Side-chain changes in an antibody Fv modelled against a DUF7489 domain

The starting design is an antibody Fv whose heavy and light variable domains sit across the strands and adjoining loops of a DUF7489 domain-containing protein from Catenulispora. All structures here are computed, and every statement about binding is a prediction drawn from the modelled interface rather than a measurement.

Target sequence: MFSLRRSHRNEAWEGMVVDKKRGMTDGSSMYFYLKVRVSDGSTKRVRVHRDLWKTLEDGDTVVKAAGAEPVKK

Starting design: VH: QVQLKESGPGLVAPSQSLSITCTVSGLSGGIYVDNWVRQPPGKGLEWLGMIYKNGNTSYNSTLKSRLSISKDNSKSQIFLKMNSLQTIDDARYYCVRERFLRGLLVYWGQGTLVTVSA VL: QAVVTQESALTTSPGETVTLTCRSSTGAVKTGRFANWVQEKPDHLFTGLIGAKGRRVPGVPARFSGSLIGDKAALTITGAQTEDEAIYFCALDYDNLWVFGGGTKLTVL

Computed backbone of the complex, before any changes:
Amino acid sequence: MFSLRRSHRNEAWEGMVVDKKRGMTDGSSMYFYLKVRVSDGSTKRVRVHRDLWKTLEDGDTVVKAAGAEPVKK
Amino acid sequence: QVQLKESGPGLVAPSQSLSITCTVSGLSGGIYVDNWVRQPPGKGLEWLGMIYKNGNTSYNSTLKSRLSISKDNSKSQIFLKMNSLQTIDDARYYCVRERFLRGLLVYWGQGTLVTVSA
Amino acid sequence: QAVVTQESALTTSPGETVTLTCRSSTGAVKTGRFANWVQEKPDHLFTGLIGAKGRRVPGVPARFSGSLIGDKAALTITGAQTEDEAIYFCALDYDNLWVFGGGTKLTVL
Repeated sequence: MFSLRRSHRNEAWEGMVVDKKRGMTDGSSMYFYLKVRVSDGSTKRVRVHRDLWKTLEDGDTVVKAAGAEPVKK
Repeated sequence: QVQLKESGPGLVAPSQSLSITCTVSGLSGGIYVDNWVRQPPGKGLEWLGMIYKNGNTSYNSTLKSRLSISKDNSKSQIFLKMNSLQTIDDARYYCVRERFLRGLLVYWGQGTLVTVSA
Repeated sequence: QAVVTQESALTTSPGETVTLTCRSSTGAVKTGRFANWVQEKPDHLFTGLIGAKGRRVPGVPARFSGSLIGDKAALTITGAQTEDEAIYFCALDYDNLWVFGGGTKLTVL
């Protein structure tokens, strides 16, 4: 399943990647997330699919429309 | 074309406060952040702080206790206030508009000279 | 507080390639650390050149490029021209805090 949790699904934002992280859940699942600085200066922690995460690096722009997955801009 | 112009007092007595206004003209595309930077005579640049469009601020940590940045979006103005000036604060003060998503310090004002003297 | 270090002065000649560097006291300059390059010409004329990920300000000549070389940010001028004689500052973004380097005076003879 590549969708975000429902509480994040309706958010819209655009920002710049300032860090990226990956890790393991309780014994098996990998998770991938970004730290994204958004237009009010705050930093969002955003969980993303591995395929997107692998295409991004610090300084890249990411956009999320409401009801859509984040994309590299 | 975006232009920034700083307007300040020129001379300030020691221990007094500095107020500078940056007026922005022209259309600014995209998301921007406005910065204040100073250059003491014969020296390099020192970043003072920034303000986001929504009013959130970040300050140079060594100067934070003396600085206040604010703005009036309806007038396209950004304000710098600095308290307790001393001669070490002699500098040309600049406002700088940053294109946020590109991380670019693109538009610089001409700067305004501030001298602290008795 | 982080310190950003640049060469104090460099000399080059017209047509030569010259590289200016920008070092962070906190470690290697990462791709996403918003290395900015700004040019100062007389009298106090500041012009943005390069932003994050080597993004060039529109209108800046293509001879200016930004990159990483080892642990440092770099500004390369490929085929320097006499009008490139100026002071060049780099700035690094430390989590919503900009820090400027001391500036490099570039002489073109």

Binder residues carry the prefix H: or L: for the heavy or light chain, and target residues have none. Numbering runs sequentially along each chain and follows no antibody scheme.

The heavy chain covers the target loop around S39 and D40 with H:I31, H:Y52, H:N54 and H:N56. From CDR-H3, H:F100 lies on R37, V38 and S39, while H:L101 rests on E14, G15 and T61. The light chain meets the acidic stretch from E57 to D60 through L:G32, L:K53 and L:R55, lays L:F34 over M16, V18 and G59, and engages R37 with L:D93 and L:N96. Each mutant is built on the best design so far and compared with it.

The interaction made by the H:N54R + H:L101Q mutant is predicted to lose strength against the starting design. In CDR-H2, arginine only grazes D40, where asparagine had packed. Glutamine at H:101 gains a hydrogen bond to E14 but gives up the leucine's packing and its backbone hydrogen bond to T61. The new bond may be poor compensation for that fit, although either mutation could be responsible.

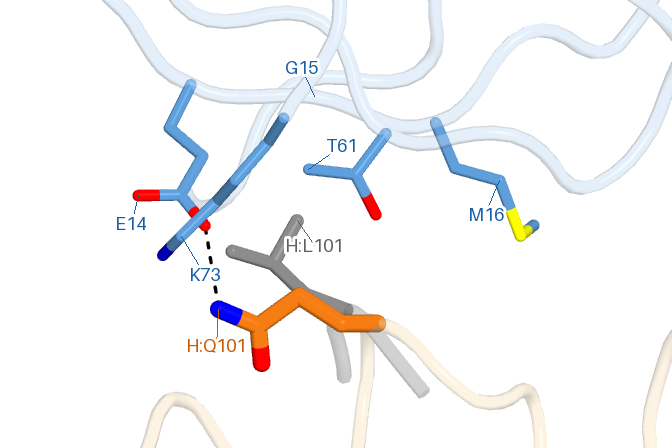
H:L101Q near E14, G15 and T61, with the old side chain in gray, the new one in orange and target residues in blue. The close-ups each come from a single predicted structure, whose polar contacts are dashed; the discussion ignores those that don't recur across predictions.

L:N96G, in CDR-L3, leaves predicted binding about as it is. The asparagine packs against R37 and hydrogen-bonds to it and to the G41 backbone, whereas glycine hardly reaches R37. These bonds apparently add little net strength, perhaps because water can replace them. The mutation is not kept.

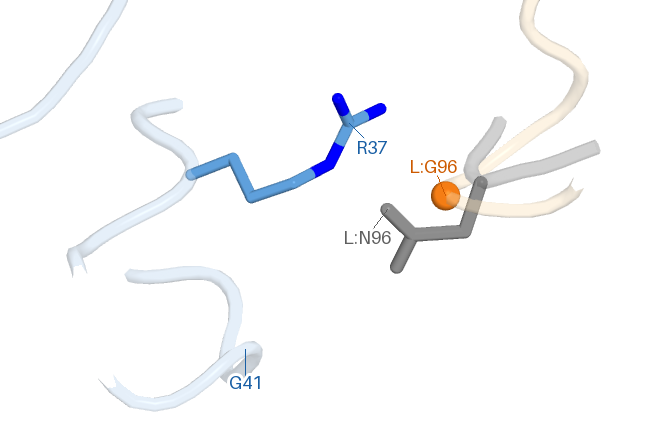
L:N96G beside target residues R37 and G41.

The H:I31R + L:G32Q + L:D93E mutant is expected to bind less strongly than the starting design. Arginine at H:31 keeps the S39 contact and adds a salt bridge to E14, and glutamate at L:93 preserves the bridge to R37. However, the backbone hydrogen bond from L:32 to D58 disappears, as do the packing of L:K53 on D60 and the bond from L:R55 to G59. Glycine may permit a close approach to this acidic stretch that glutamine disturbs, though it is not tested separately.

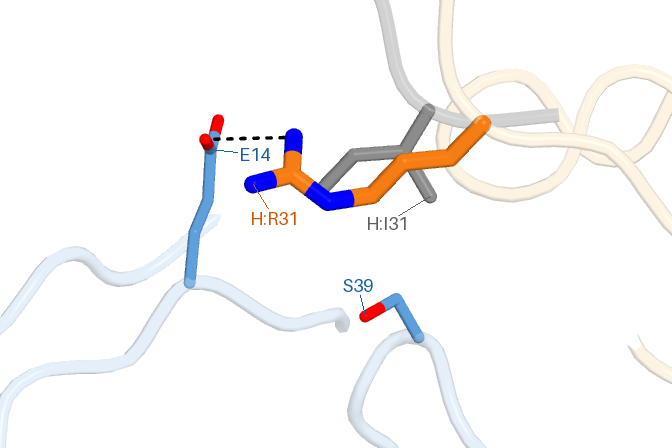
H:I31R with target residues E14 and S39.

Under L:F34I + L:K53R, the modelled interface becomes weaker. Isoleucine in CDR-L1 retains M16 but no longer reaches V18 or G59, which the phenylalanine ring covered. Arginine in CDR-L2 keeps the salt bridge to D60 and loses E57. Both substitutions preserve the general chemistry of their positions, so the cost probably lies in shape.

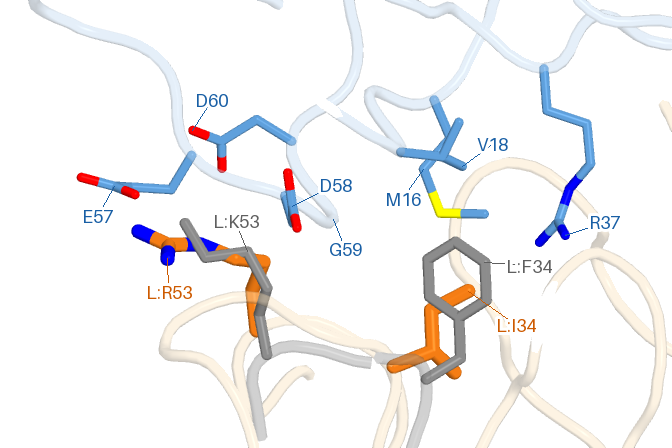
L:K53R and L:F34I among M16, V18 and the stretch from E57 to D60.

Placed in the starting design, H:N54F + H:F100S + L:R55L is predicted to be unfavorable to binding. The complex cannot be placed with confidence, so no new contacts can be described. The original residues packed on D40, covered R37 to S39 and hydrogen-bonded to the G59 backbone, respectively. Removing the H:F100 ring is a plausible cause, but the three mutations cannot be separated.

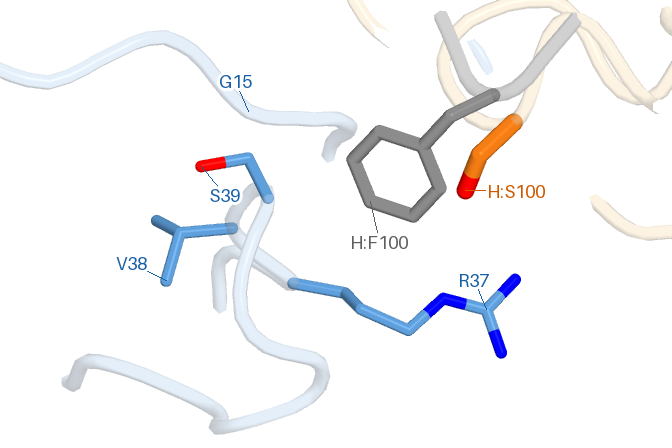
H:F100S with target residues G15, R37, V38 and S39.

The H:V106E + L:T31K mutant gains predicted strength over the starting design. Threonine at L:31, in CDR-L1, only skims E57 and D58, while lysine packs against both and forms a salt bridge with E57. A long, positive side chain suits this acidic loop and is the likelier explanation, since H:106 in CDR-H3 makes no lasting target contact as either residue. An indirect effect of the glutamate remains possible. Both mutations are carried forward in what is now the best design so far.

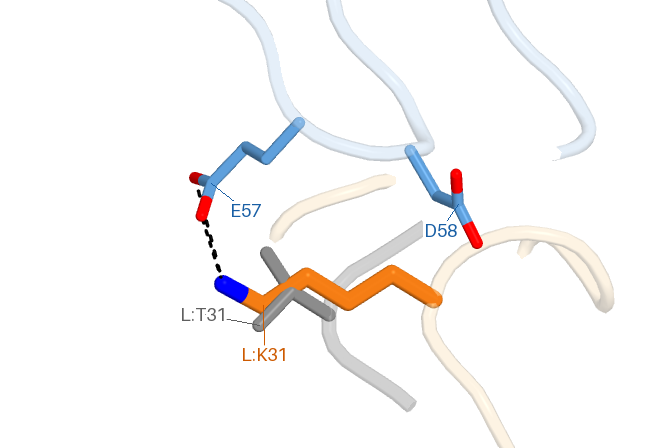
L:T31K next to target residues E57 and D58.

H:N54S leaves modelled binding essentially unchanged. Serine packs on D40 as asparagine does, suggesting that either small polar residue can serve here. It is not adopted at this step.

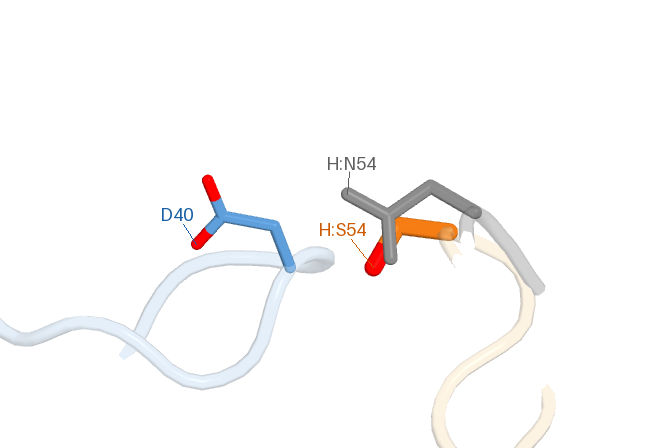
H:N54S beside target residue D40.

The H:L101N + L:D95Y mutant is expected to bind much less strongly than the best design so far. Asparagine retains the backbone hydrogen bond to T61 but not the packing on E14, G15 and T61. Tyrosine at L:95 in CDR-L3 reaches V18, where the aspartate had only brushed R37, while L:K31 loses its packing on E57 and L:F34 leaves M16. As with glutamine, an amide at H:101 covers the surface poorly, though the tyrosine may share the blame.

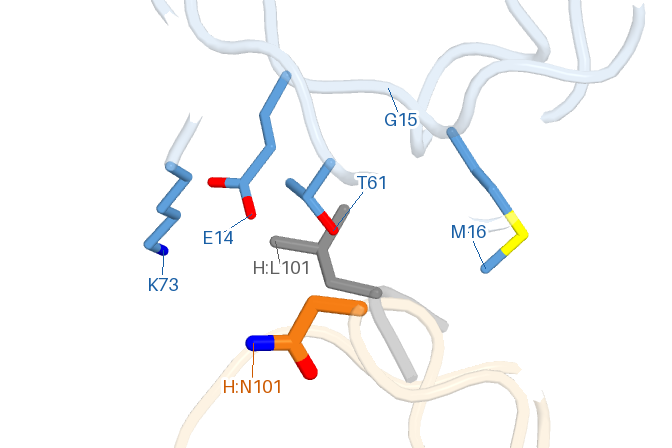
H:L101N with target residues E14, G15, M16 and T61.

Under H:Y52F + H:N54S + H:L101H, the predicted interface becomes stronger. Histidine covers E14, G15 and T61 as leucine did and also hydrogen-bonds to both E14 and T61, combining a flat packing surface with polar ring nitrogens. Phenylalanine at H:52 keeps the tyrosine's contacts with S39, D40 and G41, and serine now bonds to the D40 backbone.

Elsewhere, H:E98 forms a salt bridge with R37, L:D95 forms one with K35, and H:F100 extends to G15, while L:K31, L:K53 and L:N96 each lose some packing. This mutant alone cannot apportion the gain. It becomes the best design so far, with all three mutations retained.

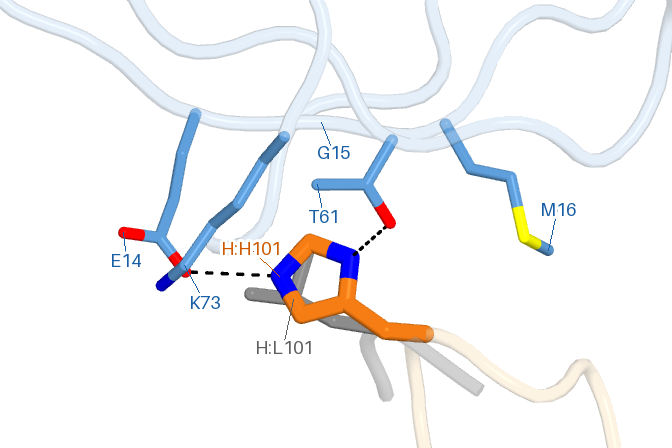
H:L101H with target residues E14, G15, M16 and T61.

The reversion H:H101L is predicted to be strongly unfavorable to binding. Leucine still packs on the same residues and makes its backbone bond to T61, but the hydrogen bond to E14 is gone. So are the H:E98 bridge to R37 and the packing of H:F52 on S39 and H:F100 on G15. This single change shows that the histidine matters in this background, probably both through its own bonds and by positioning its neighbors.

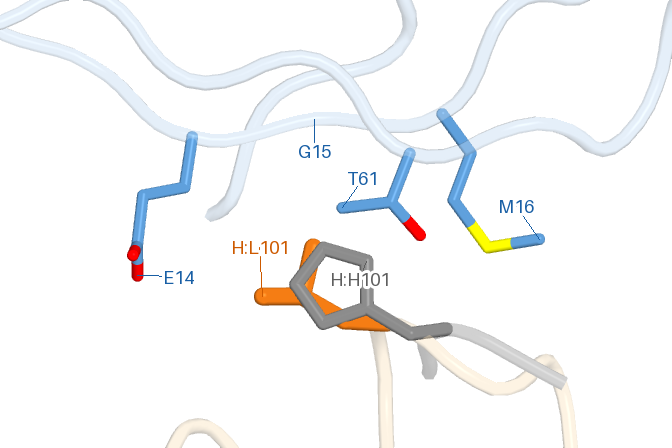
H:H101L near E14, G15, M16 and T61.

The H:E98D mutant loses a great deal of predicted strength against the best design so far. Aspartate carries the same charge at this CDR-H3 position but is one methylene shorter, and it makes no stable target contact where glutamate bridged to R37. H:S54 and H:H101 also lose hydrogen bonds to D40 and T61, and H:F52 leaves S39. Some added light-chain packing does not compensate. The charge appears useful only if it can reach its partner.

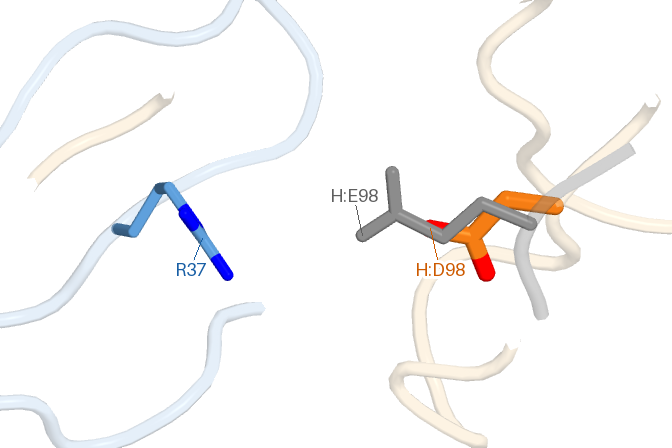
H:E98D and target residue R37.

L:D93L, in CDR-L3, strengthens predicted binding. Although this aspartate formed a salt bridge with R37 in the starting design, it now makes only marginal contact. Leucine packs against the arginine, H:F100 extends to M16, L:K31 packs on E57 again, and L:G32 makes a backbone hydrogen bond to D58. With H:E98 already answering the charge of R37, nonpolar cover is probably more useful than another acid. This mutant becomes the best design so far.

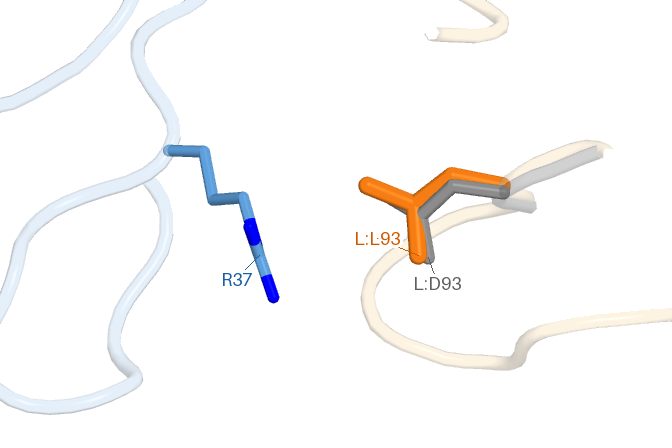
L:D93L beside target residue R37.

The L:K31R mutant is expected to bind about as strongly as the best design so far. Arginine preserves the salt bridge to E57 and the packing on D58, although it no longer packs on E57. Either long basic residue seems adequate, and lysine stays.

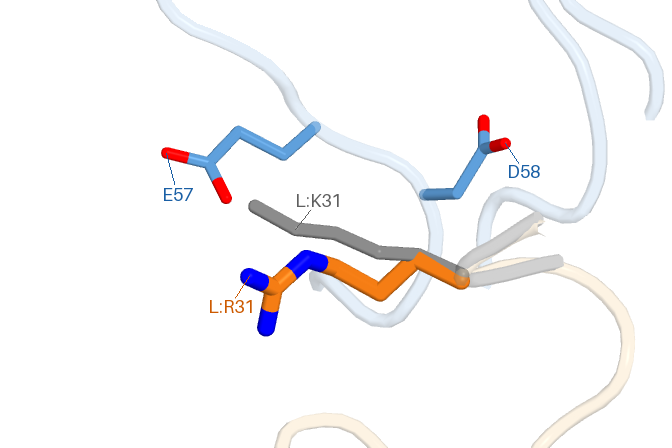
L:K31R with target residues E57 and D58.

Under L:F34W + L:K53R, the modelled interface becomes much weaker. Tryptophan keeps M16 and V18 but trades G59 for R37, and arginine again loses E57 while retaining the bridge to D60. In the heavy chain, H:H101 no longer packs on G15 or T61, and H:I31 loses a contact with E14. The larger ring may shift the Fv, but L:K53R is common to both mutants that alter L:F34, so neither position can be judged alone.

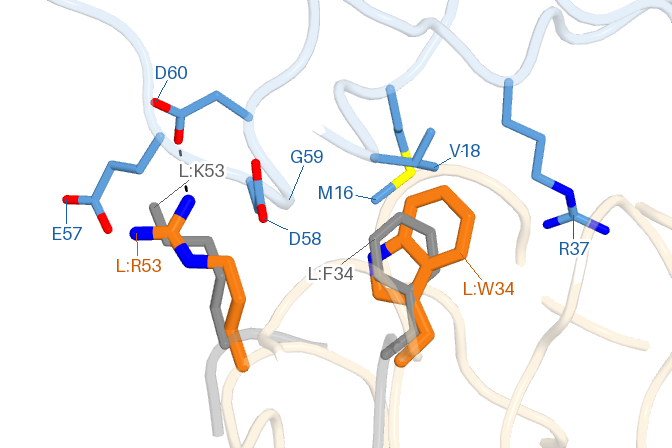
L:F34W and L:K53R near M16, V18, R37 and the stretch from E57 to D60.

H:R102K appears inconsequential for predicted binding. Both residues lie at the edge of the interface in CDR-H3, scarcely meeting M16, so there is little contact to gain or lose. Arginine is retained.

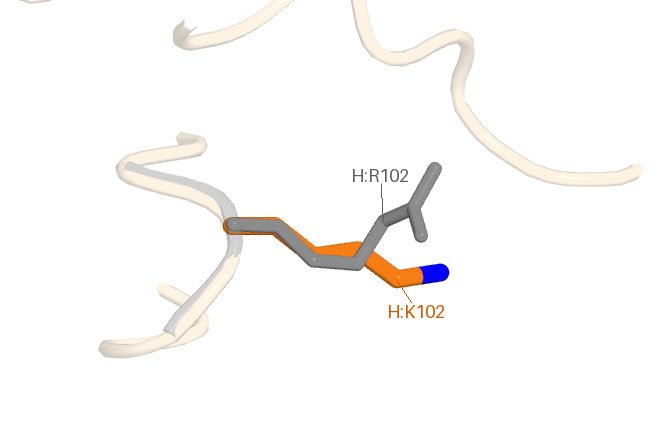
H:R102K, with no target residue close enough to be drawn.

The interaction made by the H:N56L + H:F100Y + H:G103F mutant is predicted to be far weaker than that of the best design so far. Leucine exchanges a hydrogen bond to the D40 backbone for packing on G41 and S42. Tyrosine hydrogen-bonds to the backbone of M16, R37 and S39 but leaves G15, and phenylalanine at H:103 covers M16, V18 and R37, where glycine hardly touched the target.

Despite these and other new contacts, H:H101 loses its packing on E14 and G15, and H:I31 leaves E14. The extra bulk in CDR-H3 may displace the histidine, though no single mutation is isolated.

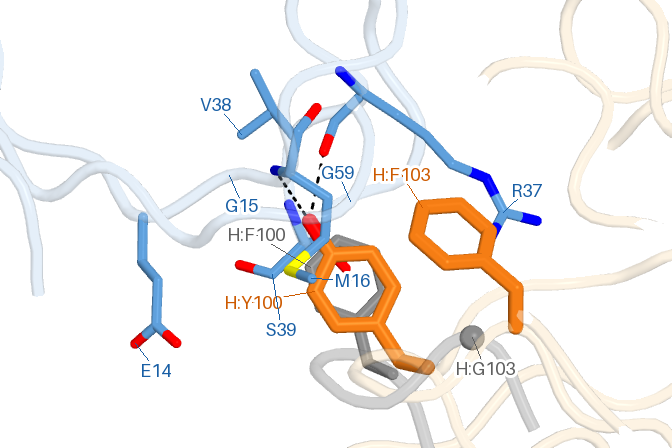
H:F100Y and H:G103F near E14 to M16 and R37 to S39.

H:F52L, in CDR-H2, greatly weakens modelled binding. Leucine still touches S39, D40 and G41, but the nearby H:S54 loses both its packing on D40 and its hydrogen bond to that backbone. An aromatic ring, which tyrosine also supplied, may seat the two loops against each other in a way that a branched side chain does not.

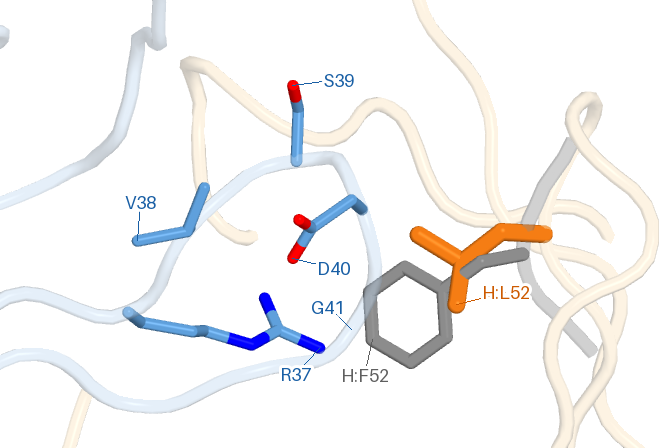
H:F52L with the target segment from R37 to G41.

The H:Y32H mutant is expected to bind about as strongly as the best design so far. Neither residue at this CDR-H1 position makes a persistent contact with the target, which fits the lack of effect. Tyrosine stays.

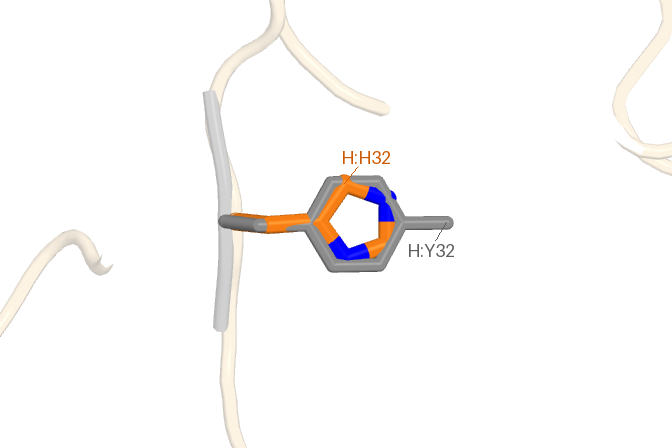
H:Y32H, with no target residue near enough to be shown.

The best design overall is the one obtained with L:D93L, which carries H:Y52F + H:N54S + H:L101H + H:V106E + L:T31K + L:D93L relative to the start. Its interface is modelled with confidence, and it is predicted to bind far better than the starting design.

Final design: VH: QVQLKESGPGLVAPSQSLSITCTVSGLSGGIYVDNWVRQPPGKGLEWLGMIFKSGNTSYNSTLKSRLSISKDNSKSQIFLKMNSLQTIDDARYYCVRERFHRGLLEYWGQGTLVTVSA VL: QAVVTQESALTTSPGETVTLTCRSSTGAVKKGRFANWVQEKPDHLFTGLIGAKGRRVPGVPARFSGSLIGDKAALTITGAQTEDEAIYFCALLYDNLWVFGGGTKLTVL

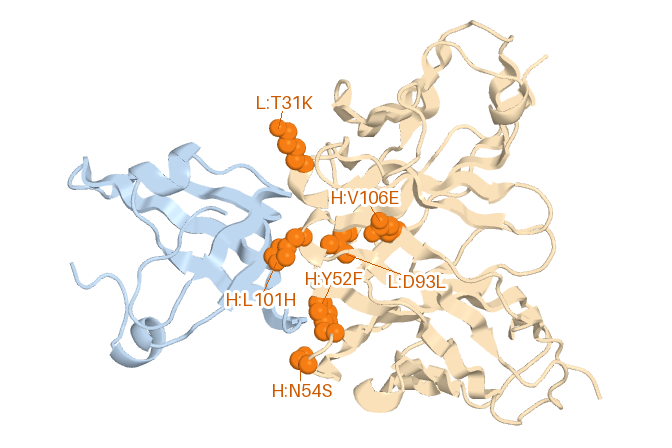
The whole final complex, with the target in pale blue, the binder in pale orange and side chains that differ from the start as orange spheres.

The predictions favor a binder that both packs and hydrogen-bonds at E14, G15 and T61, as histidine does at H:101. At R37 they favor an acid long enough to reach, H:E98, together with nonpolar cover from L:L93 and H:F100. The loop from S39 to G41 suits an aromatic ring at H:52 with small polar neighbors at H:54 and H:56. The acidic stretch from E57 to D60 suits lysine or arginine at L:31 and, on less direct evidence, lysine at L:53 and glycine at L:32, with phenylalanine at L:34 over M16 and V18.

The models argue against shortening H:E98, removing the ring at H:52 or returning H:101 to leucine. Combined mutants also caution against amides at H:101, extra bulk in CDR-H3 and changing L:F34 together with L:K53. Substitutions at H:32, H:102 and L:96 make little predicted difference, and added contacts do not appear to help when they unseat those already in place.